Researcher: The target is a DUF4826 domain-containing protein from Alteromonadales: MTEKLEPLTEEQIQNWAREQFQKANQFLAQEGVLFDSVDTEKSRYLPPLVAIWKIKALDSKVYWVLTGDLPTDFMLASVADDARSALKHFSMSWQIKAENLVQNNASNDESQTAYAKLLADRAERIYLLQERAELWK

The starting nanobody, numbered sequentially like the target, is: QVQLAESGGGLVQPGGSLRLSCSASGGTGRIEKMGWYRQAPGKQRELVASIIFMDSEYTNYADSVKGRFTISRDNVEKRVYLEMNNLKPEDTAVYYCNARTDSTDYWGQGTQVTVSS

The predicted pose of the binder on its target:
Amino acid sequence: MTEKLEPLTEEQIQNWAREQFQKANQFLAQEGVLFDSVDTEKSRYLPPLVAIWKIKALDSKVYWVLTGDLPTDFMLASVADDARSALKHFSMSWQIKAENLVQNNASNDESQTAYAKLLADRAERIYLLQERAELWK
Amino acid sequence: QVQLAESGGGLVQPGGSLRLSCSASGGTGRIEKMGWYRQAPGKQRELVASIIFMDSEYTNYADSVKGRFTISRDNVEKRVYLEMNNLKPEDTAVYYCNARTDSTDYWGQGTQVTVSS
């Protein structure tokens, strides 16, 4: 039952968004991608759950970056026309990765199993979010 | 192609400590997991410890090393460490660094750990 949360204040939303942006930039830097600008019109925020950033890097490539209560990930912006479509692509990519982690675990490594479960759970959550048309009007 | 470089092995007395280090270089994929396996003469290679390299920091340890060994990571430097305390003769083995990148497992050349009085 996740629907009984108090509405976030404007300050809480702003702080959350700032934290998510820092997380996105830190993640990109770890991947060798240096931030230049963000497309605020195409980026979408669903606090406190997820933020989908359309970010232009210094190398002129453009990315969708997903942050939130989930693993951070990114993809080239050319694969999806908008944030809703990008979220669907992340969901599908994570379901495939989760299945691979389960099926390719010869050592029965519990850390790998735990990560696969997280990915599968979060893939389902973001799939359901992109299905709710009222969130994307 | 990912290349793994281990260091920190050696000879130590029972009850002693060693710290293993491994760095990953090359390749273009994201590292999903790194870990340490070991193989004593005449035995099968076994998982010692592993750590997820994504945002979530899940760890796993073999029962025989729980409480004595600690795995940690540095995502920026693409490094994994194994702090080995209270070493026992049974810990004597070649220790191999492992990394999983783009669903492929890569292995280091191994570093010898010998626990002997």
């Amino acid at each position: 039952m996740t629907e009984k949360l108090e509405p976030l204040t404007e300050e809480q939303i702003q702080n959350w968004a700032r934290e998510q942006f820092q997380k996105a930039n830190q993640f990109l830097a770890q991947e060798g991608v240096l931030f230049d600008s963000v497309d605020t019109e195409k980026s979408r925020y669903l606090p406190p759950l997820v933020a989908i950033w359309k970010i232009k890097a210094l190398d002129s490539k453009v990315y969708w970056v997903l942050t939130g209560d989930l693993p951070t990930d990114f993809m080239l912006a050319s694969v999806a026309d908008d944030a809703r479509s990008a979220l669907k692509h992340f969901s599908m990519s994570w379901q495939i990765k989760a299945e691979n982690l389960v099926q390719n675990n010869a050592s029965n490594d519990e850390s790998q199993t735990a990560y696969a479960k997280l990915l599968a759970d979060r893939a389902e959550r973001i799939y359901l979010l992109q299905e709710r048309a009222e969130l994307w009007k | 192609q990912v290349q793994l470089a281990e260091s920190g092995g050696g000879l130590v007395q029972p009850g002693g400590s060693l710290r293993l280090s491994c760095s990953a270089s090359g390749g273009t994929g994201r590292i999903e997991k790194m870990g340490w396996y070991r193989q004593a003469p005449g035995k099968q290679r076994e998982l010692v410890a592993s750590i997820i390299f994504m945002d979530s920091e899940y760890t796993n340890y073999a029962d025989s090393v729980k409480g004595r060994f600690t795995i940690s990571r540095d995502n920026v430097e693409k490094r994994v460490y194994l702090e080995m305390n209270n070493l026992k003769p049974e810990d004597t083995a070649v220790y191999y660094c492992n990394a999983r990148t783009d669903s492929t497992d890569y292995w280091g050349q191994g570093t010898q750990v010998t626990v002997s009085s």

Modeller: All structures and outcomes here come from computation, not experiment.

Researcher: In the first trial, do R30Y, S50H, I52H and D55Y make the nanobody bind better?

Modeller: No, predicted binding is far worse, with no reliable pose. R30, in CDR1, forms salt bridges with target E31 and D73, which tyrosine cannot. In CDR2, S50 hydrogen-bonds to target D109 and S111, I52 lies against S111 and Y115, and D55 hydrogen-bonds to T72. Bulky rings may crowd these sites.

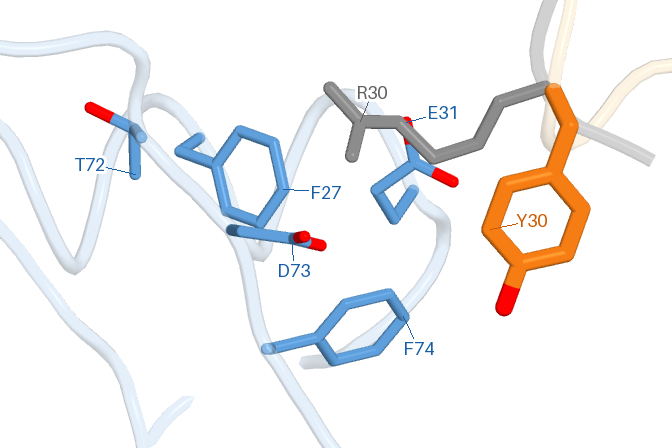
R30Y overlaid on the parent pose, with the old side chain gray, the new one orange, and target F27, E31 and D73 blue. Dashes in these pictures mark polar contacts in a single prediction; the discussion ignores those that don't recur across predictions.

Researcher: How would you classify the effect of R30E, S50G, D55Q and Y58F on binding?

Modeller: Sharply decreased, by prediction, and the placement is uncertain. E30 would face the target acids that arginine pairs with, and glycine lacks serine's hydrogen-bonding hydroxyl. Either could hurt, though the CDR2 changes at 55 and 58 may contribute.

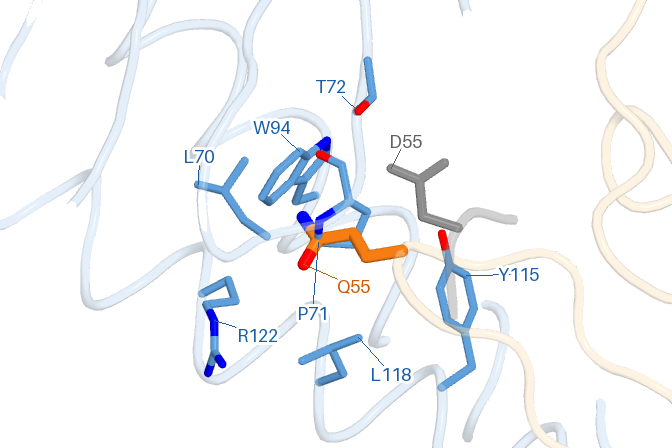
D55Q overlaid on the parent pose near target P71, T72 and Y115.

Researcher: With I52M, S56A, Y58F and R100Q, is binding tightened or loosened?

Modeller: Loosened, by the look of the model. M52 and F58 keep target Y115 but both leave S111, and A56 loses serine's glancing contacts. In CDR3, Q100 trades a hydrogen bond to target N100 for one to N104's backbone. The unchanged R30 also loses target F27 and E31, so the cost may be spread out.

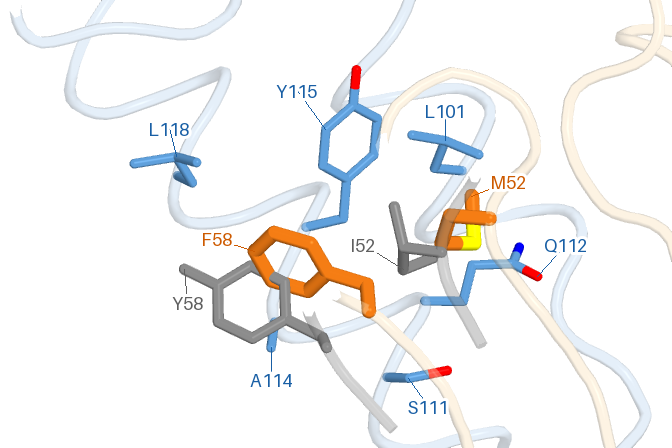
Y58F and I52M beside target S111, A114, Y115 and L118.

Researcher: Does the variant with M54W, D55Y, Y58L and R100Q outperform the parent sequence?

Modeller: It does in the prediction, and becomes the new parent. In CDR2, residue 54 moves from target Y115 to F27, Q30 and E31. Y55 gives up aspartate's bonds to target T72 but rests on P71 and L118, while the smaller L58 keeps A114 and Y115. Q100 bonds to target N104's backbone, and the binder's E32 and D102 gain target K97. Covering nonpolar surface plausibly helps, but no single change can be credited.

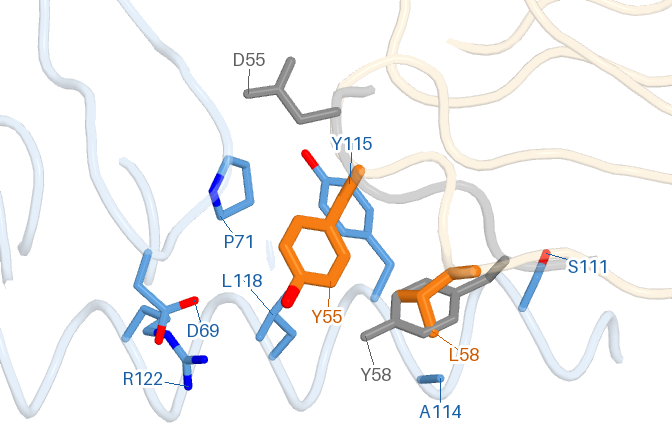
D55Y and Y58L beside target P71, A114, Y115 and L118.

Researcher: Do S50K, I52K, Y55R and L58Y weaken the interaction?

Modeller: Yes, greatly, in the prediction, which settles on no dependable pose. Three long, positive side chains replace a small hydrogen-bonding serine and two residues that cover target Y115, P71 and L118. Burying charge on that nonpolar surface is probably costly.

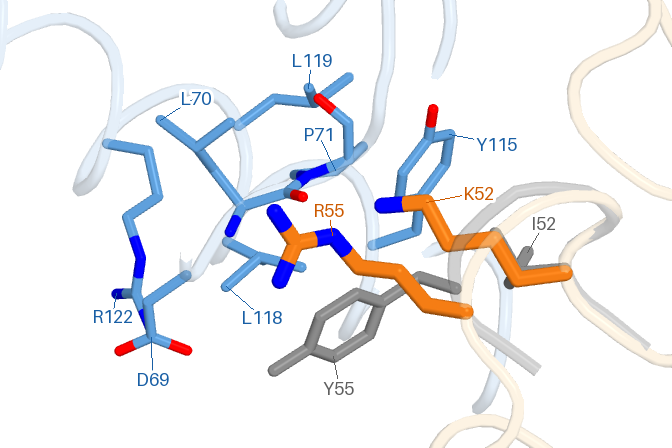
Y55R and I52K overlaid on the parent pose near target P71, Y115 and L118.

Researcher: Would R30L, I52K, Y55Q and T59I help or hurt?

Modeller: They are predicted to hurt badly, leaving the pose unresolved. Leucine cannot reproduce R30's salt bridge to target D73 or its bond to T72's backbone. K52 and Q55 put polar groups at nonpolar contacts, which may add to the loss. T59, in CDR2, only grazes target S111 in the parent.

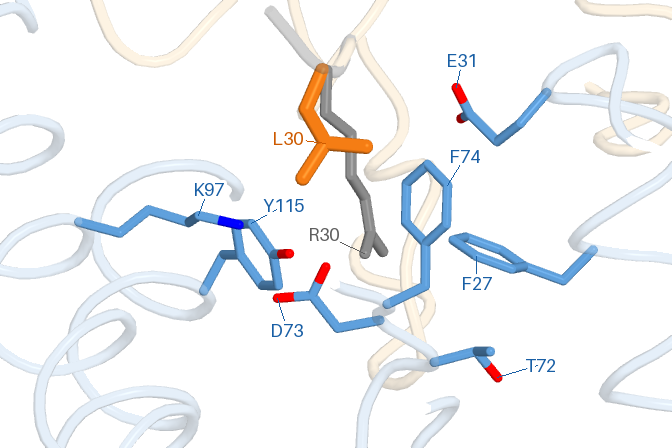
R30L overlaid on the parent pose near target T72, D73 and K97.

Researcher: Do E32P, K33R, L58F and D102E improve binding?

Modeller: No, modelled binding falls steeply, with no trustworthy arrangement. The parent's CDR1 has two complementary charge pairs, E32 with target K97 and K33 with target D109. Proline removes the first and restricts the backbone. The other changes keep their chemical character but add size, so they may fit poorly too.

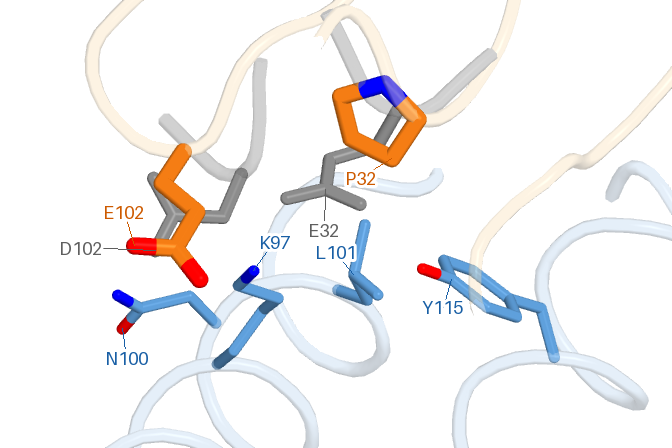
D102E and E32P overlaid on the parent pose near target K97, N100 and Y115.

Researcher: Is binding increased, decreased or unchanged by I52V, W54Y, T59S and T101S?

Modeller: Greatly decreased, as computed. The shorter V52 keeps target S111 but no longer reaches Y115. Y54 leaves target F27, Q30 and E31 for Q112 and Y115. Both serines lose faint contacts, and CDR3's D102 lets go of target K97 and N100. Even conservative changes seem able to upset the fit.

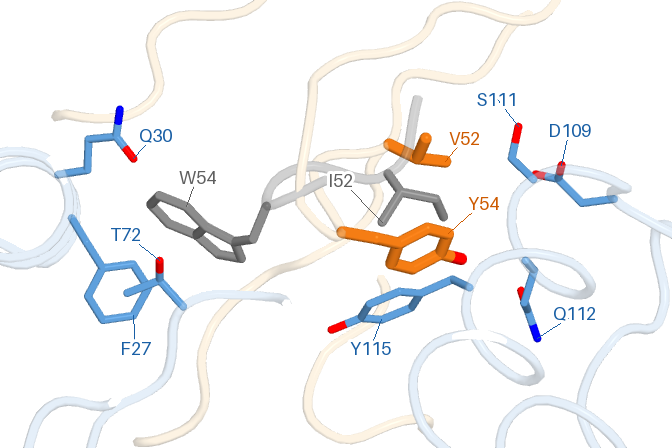
W54Y and I52V near target F27, Q30, S111 and Y115.

Researcher: Do R30E, E32K, F53I and Q100F tighten or loosen binding?

Modeller: They loosen it greatly, judging by a prediction that finds no convincing pose. The charge reversals would set E30 against target D73 and K32 against target K97, probably turning attraction into repulsion. F100 lacks the amide that bonds to target N104, while F53 has no lasting contact to lose.

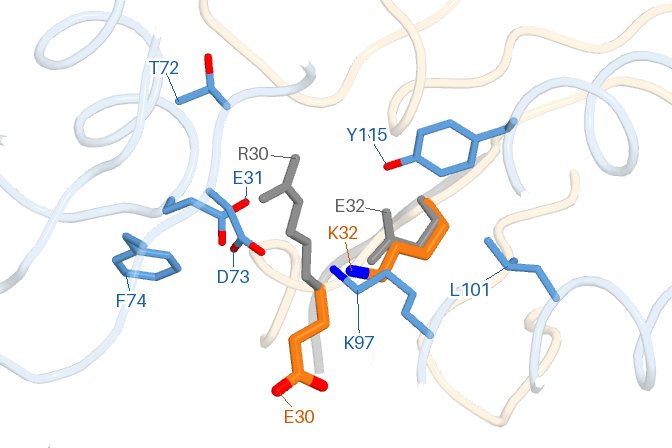
R30E and E32K overlaid on the parent pose near target E31, D73 and K97.

Researcher: Would the variant with F53I and W54E outperform the parent sequence?

Modeller: Yes, it is predicted to, and both CDR2 changes carry forward. Residue 53 has no consistent target contact before or after. E54 keeps target F27, loses its packing against Q30 and E31, and sits near E31's like charge. The contacts do not explain this gain.

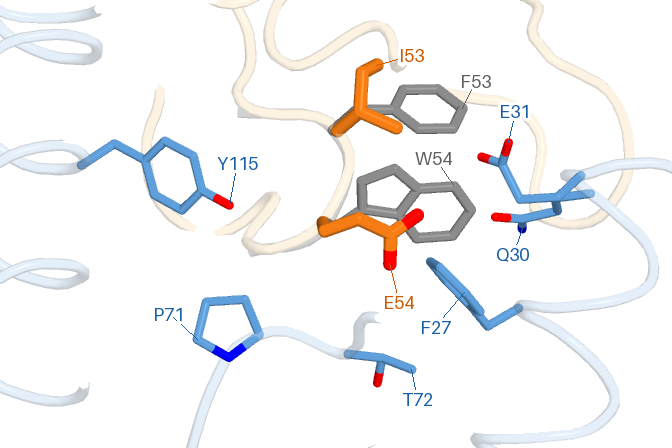
W54E and F53I near target F27, Q30 and E31.

Researcher: Do I52L and E54W weaken the interaction?

Modeller: Yes, the modelled interaction is much weaker. W54 touches target Q26, F27 and Q30 and makes a backbone hydrogen bond with T72. However, L52 keeps only target Y115, losing S111, and framework Y37 loses target S107. Isoleucine's shape may matter, though reversing part of the last gain could also contribute.

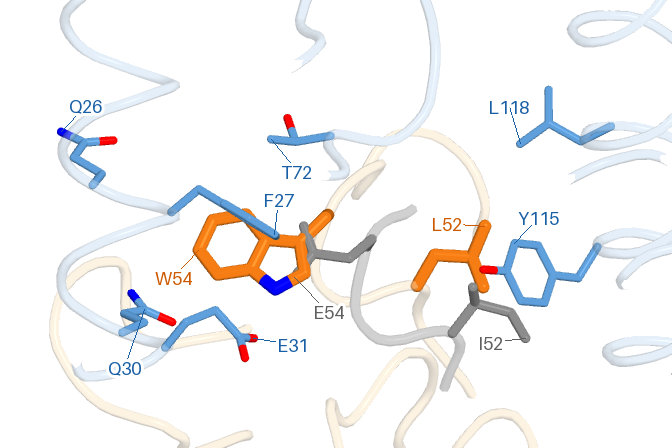
E54W and I52L near target Q26, F27, Q30 and Y115.

Researcher: Would Y55L and D102E help or hurt?

Modeller: Hurt, the model suggests. L55 touches the same target residues as tyrosine: P71, Y115 and L118. E102 keeps target K97 and makes a backbone bond to N104, but loses N100 and L101. The longer acid may sit less well, although leucine's smaller surface could also matter.

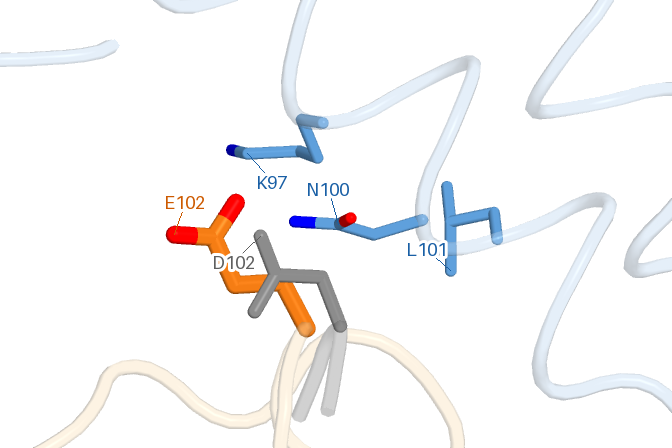
D102E beside target K97, N100 and L101.

Researcher: Do I52L, Y55M, L58Y and D102W give better binding?

Modeller: No, it is expected to be far worse, and no clear pose emerges. Three changes reshape the CDR2 surface covering target Y115. Tryptophan replaces a small acid nestled against target K97, N100 and L101, where it may be too large.

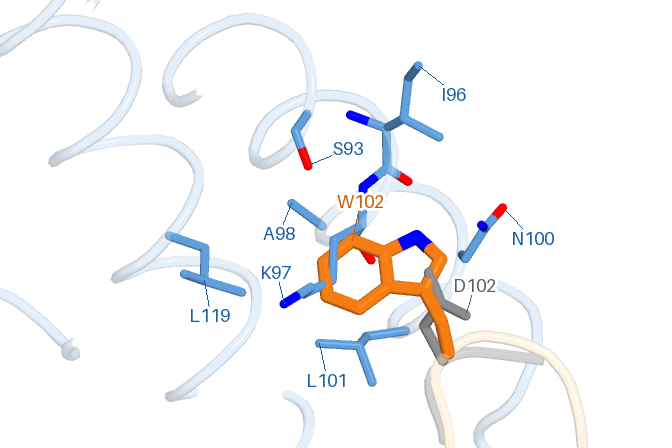
D102W overlaid on the parent pose near target K97, N100 and L101.

Researcher: How would you classify K33H, S50A, T104S and D105N?

Modeller: As a large predicted decrease, without a secure pose. Histidine is shorter than K33 and mostly neutral, so it is unlikely to keep the salt bridge to target D109. Alanine removes the hydroxyl with which S50 bonds to target D109 and S111. CDR3 residues 104 and 105 have no stable contacts in the parent, so suspicion falls on the first pair.

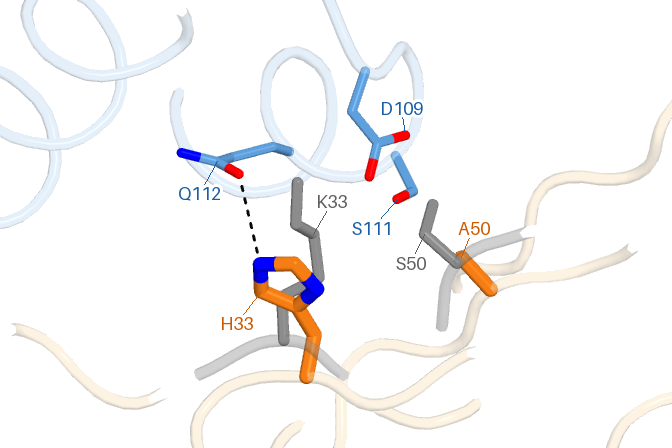
K33H and S50A near target D109, S111 and Q112.

Researcher: With R30F and Q100I, is binding tighter or looser?

Modeller: Looser, according to the model. F30 lies against target E31 and F74 but forfeits the D73 salt bridge. I100 merely brushes target L101 and Q112, where glutamine hydrogen-bonds to N104 and Q112. The binder's E32 also loses its salt bridge to target K97. These polar losses probably add up.

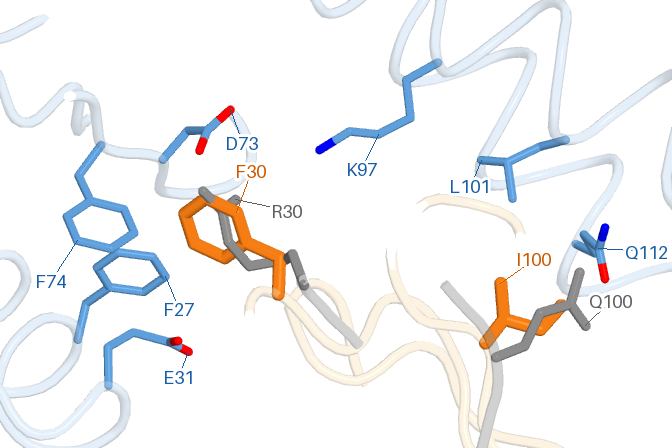
R30F and Q100I near target E31, D73, F74 and Q112.

Researcher: Does the variant with T28I, K33Y, S56P and D102N outperform the parent sequence?

Modeller: Yes, predicted binding improves, and all four are kept. In CDR1, I28 gains a contact with target E31. Y33 replaces the salt bridge to target D109 with a hydrogen bond and lies against D109 and Q112, so a positive charge seems unnecessary there. N102 hydrogen-bonds to target K97 instead of N100, and P56, though out of contact, may stiffen CDR2. The pose also shifts, with R30 trading target D73 for bonds to E31 and T72, so the credit cannot be divided.

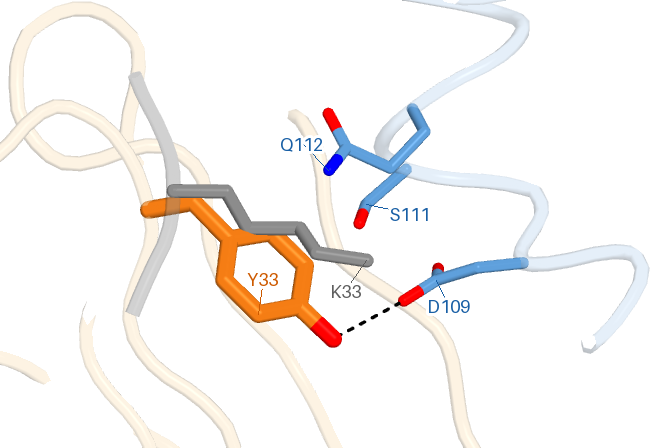
K33Y beside target D109, S111 and Q112.

Researcher: Which design is best overall?

Modeller: That last one, which has a confidently modelled interface and is predicted to bind far better than the start: QVQLAESGGGLVQPGGSLRLSCSASGGIGRIEYMGWYRQAPGKQRELVASIIIEYPELTNYADSVKGRFTISRDNVEKRVYLEMNNLKPEDTAVYYCNAQTNSTDYWGQGTQVTVSS

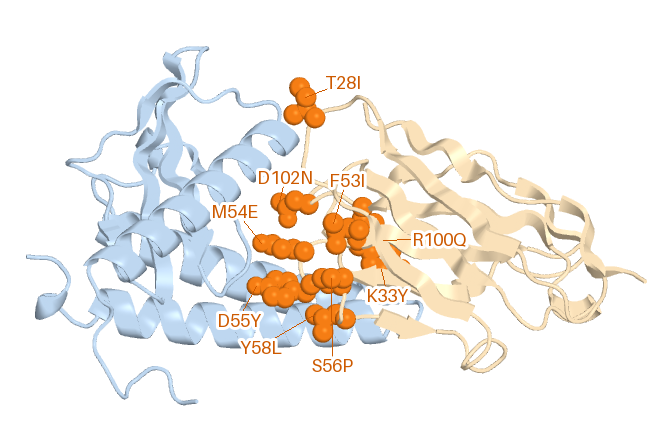
The final complex, with the target pale blue, the binder pale orange and side chains that differ from the start as orange spheres.

Researcher: What does this target want from a binder?

Modeller: The predictions favor nonpolar cover for target P71, A114, Y115 and L118, supplied by the binder's I52, Y55 and L58. Around target D109, S111 and Q112, they favor hydrogen-bonding side chains: Y33, a small S50, framework N60 and Q100. Target K97 pairs with an acidic E32 and a short, polar residue at 102. Arginine at 30 reaches target F27, E31 and T72, and E54 ends up bonding to T72.

They disfavor charge reversals at 30 and 32, positive charges along CDR2's contact face, nonpolar residues at 100 and larger ones at 102. Every variant replacing S50 or I52 also fares worse. Since changes always come in groups, each of these preferences remains an inference.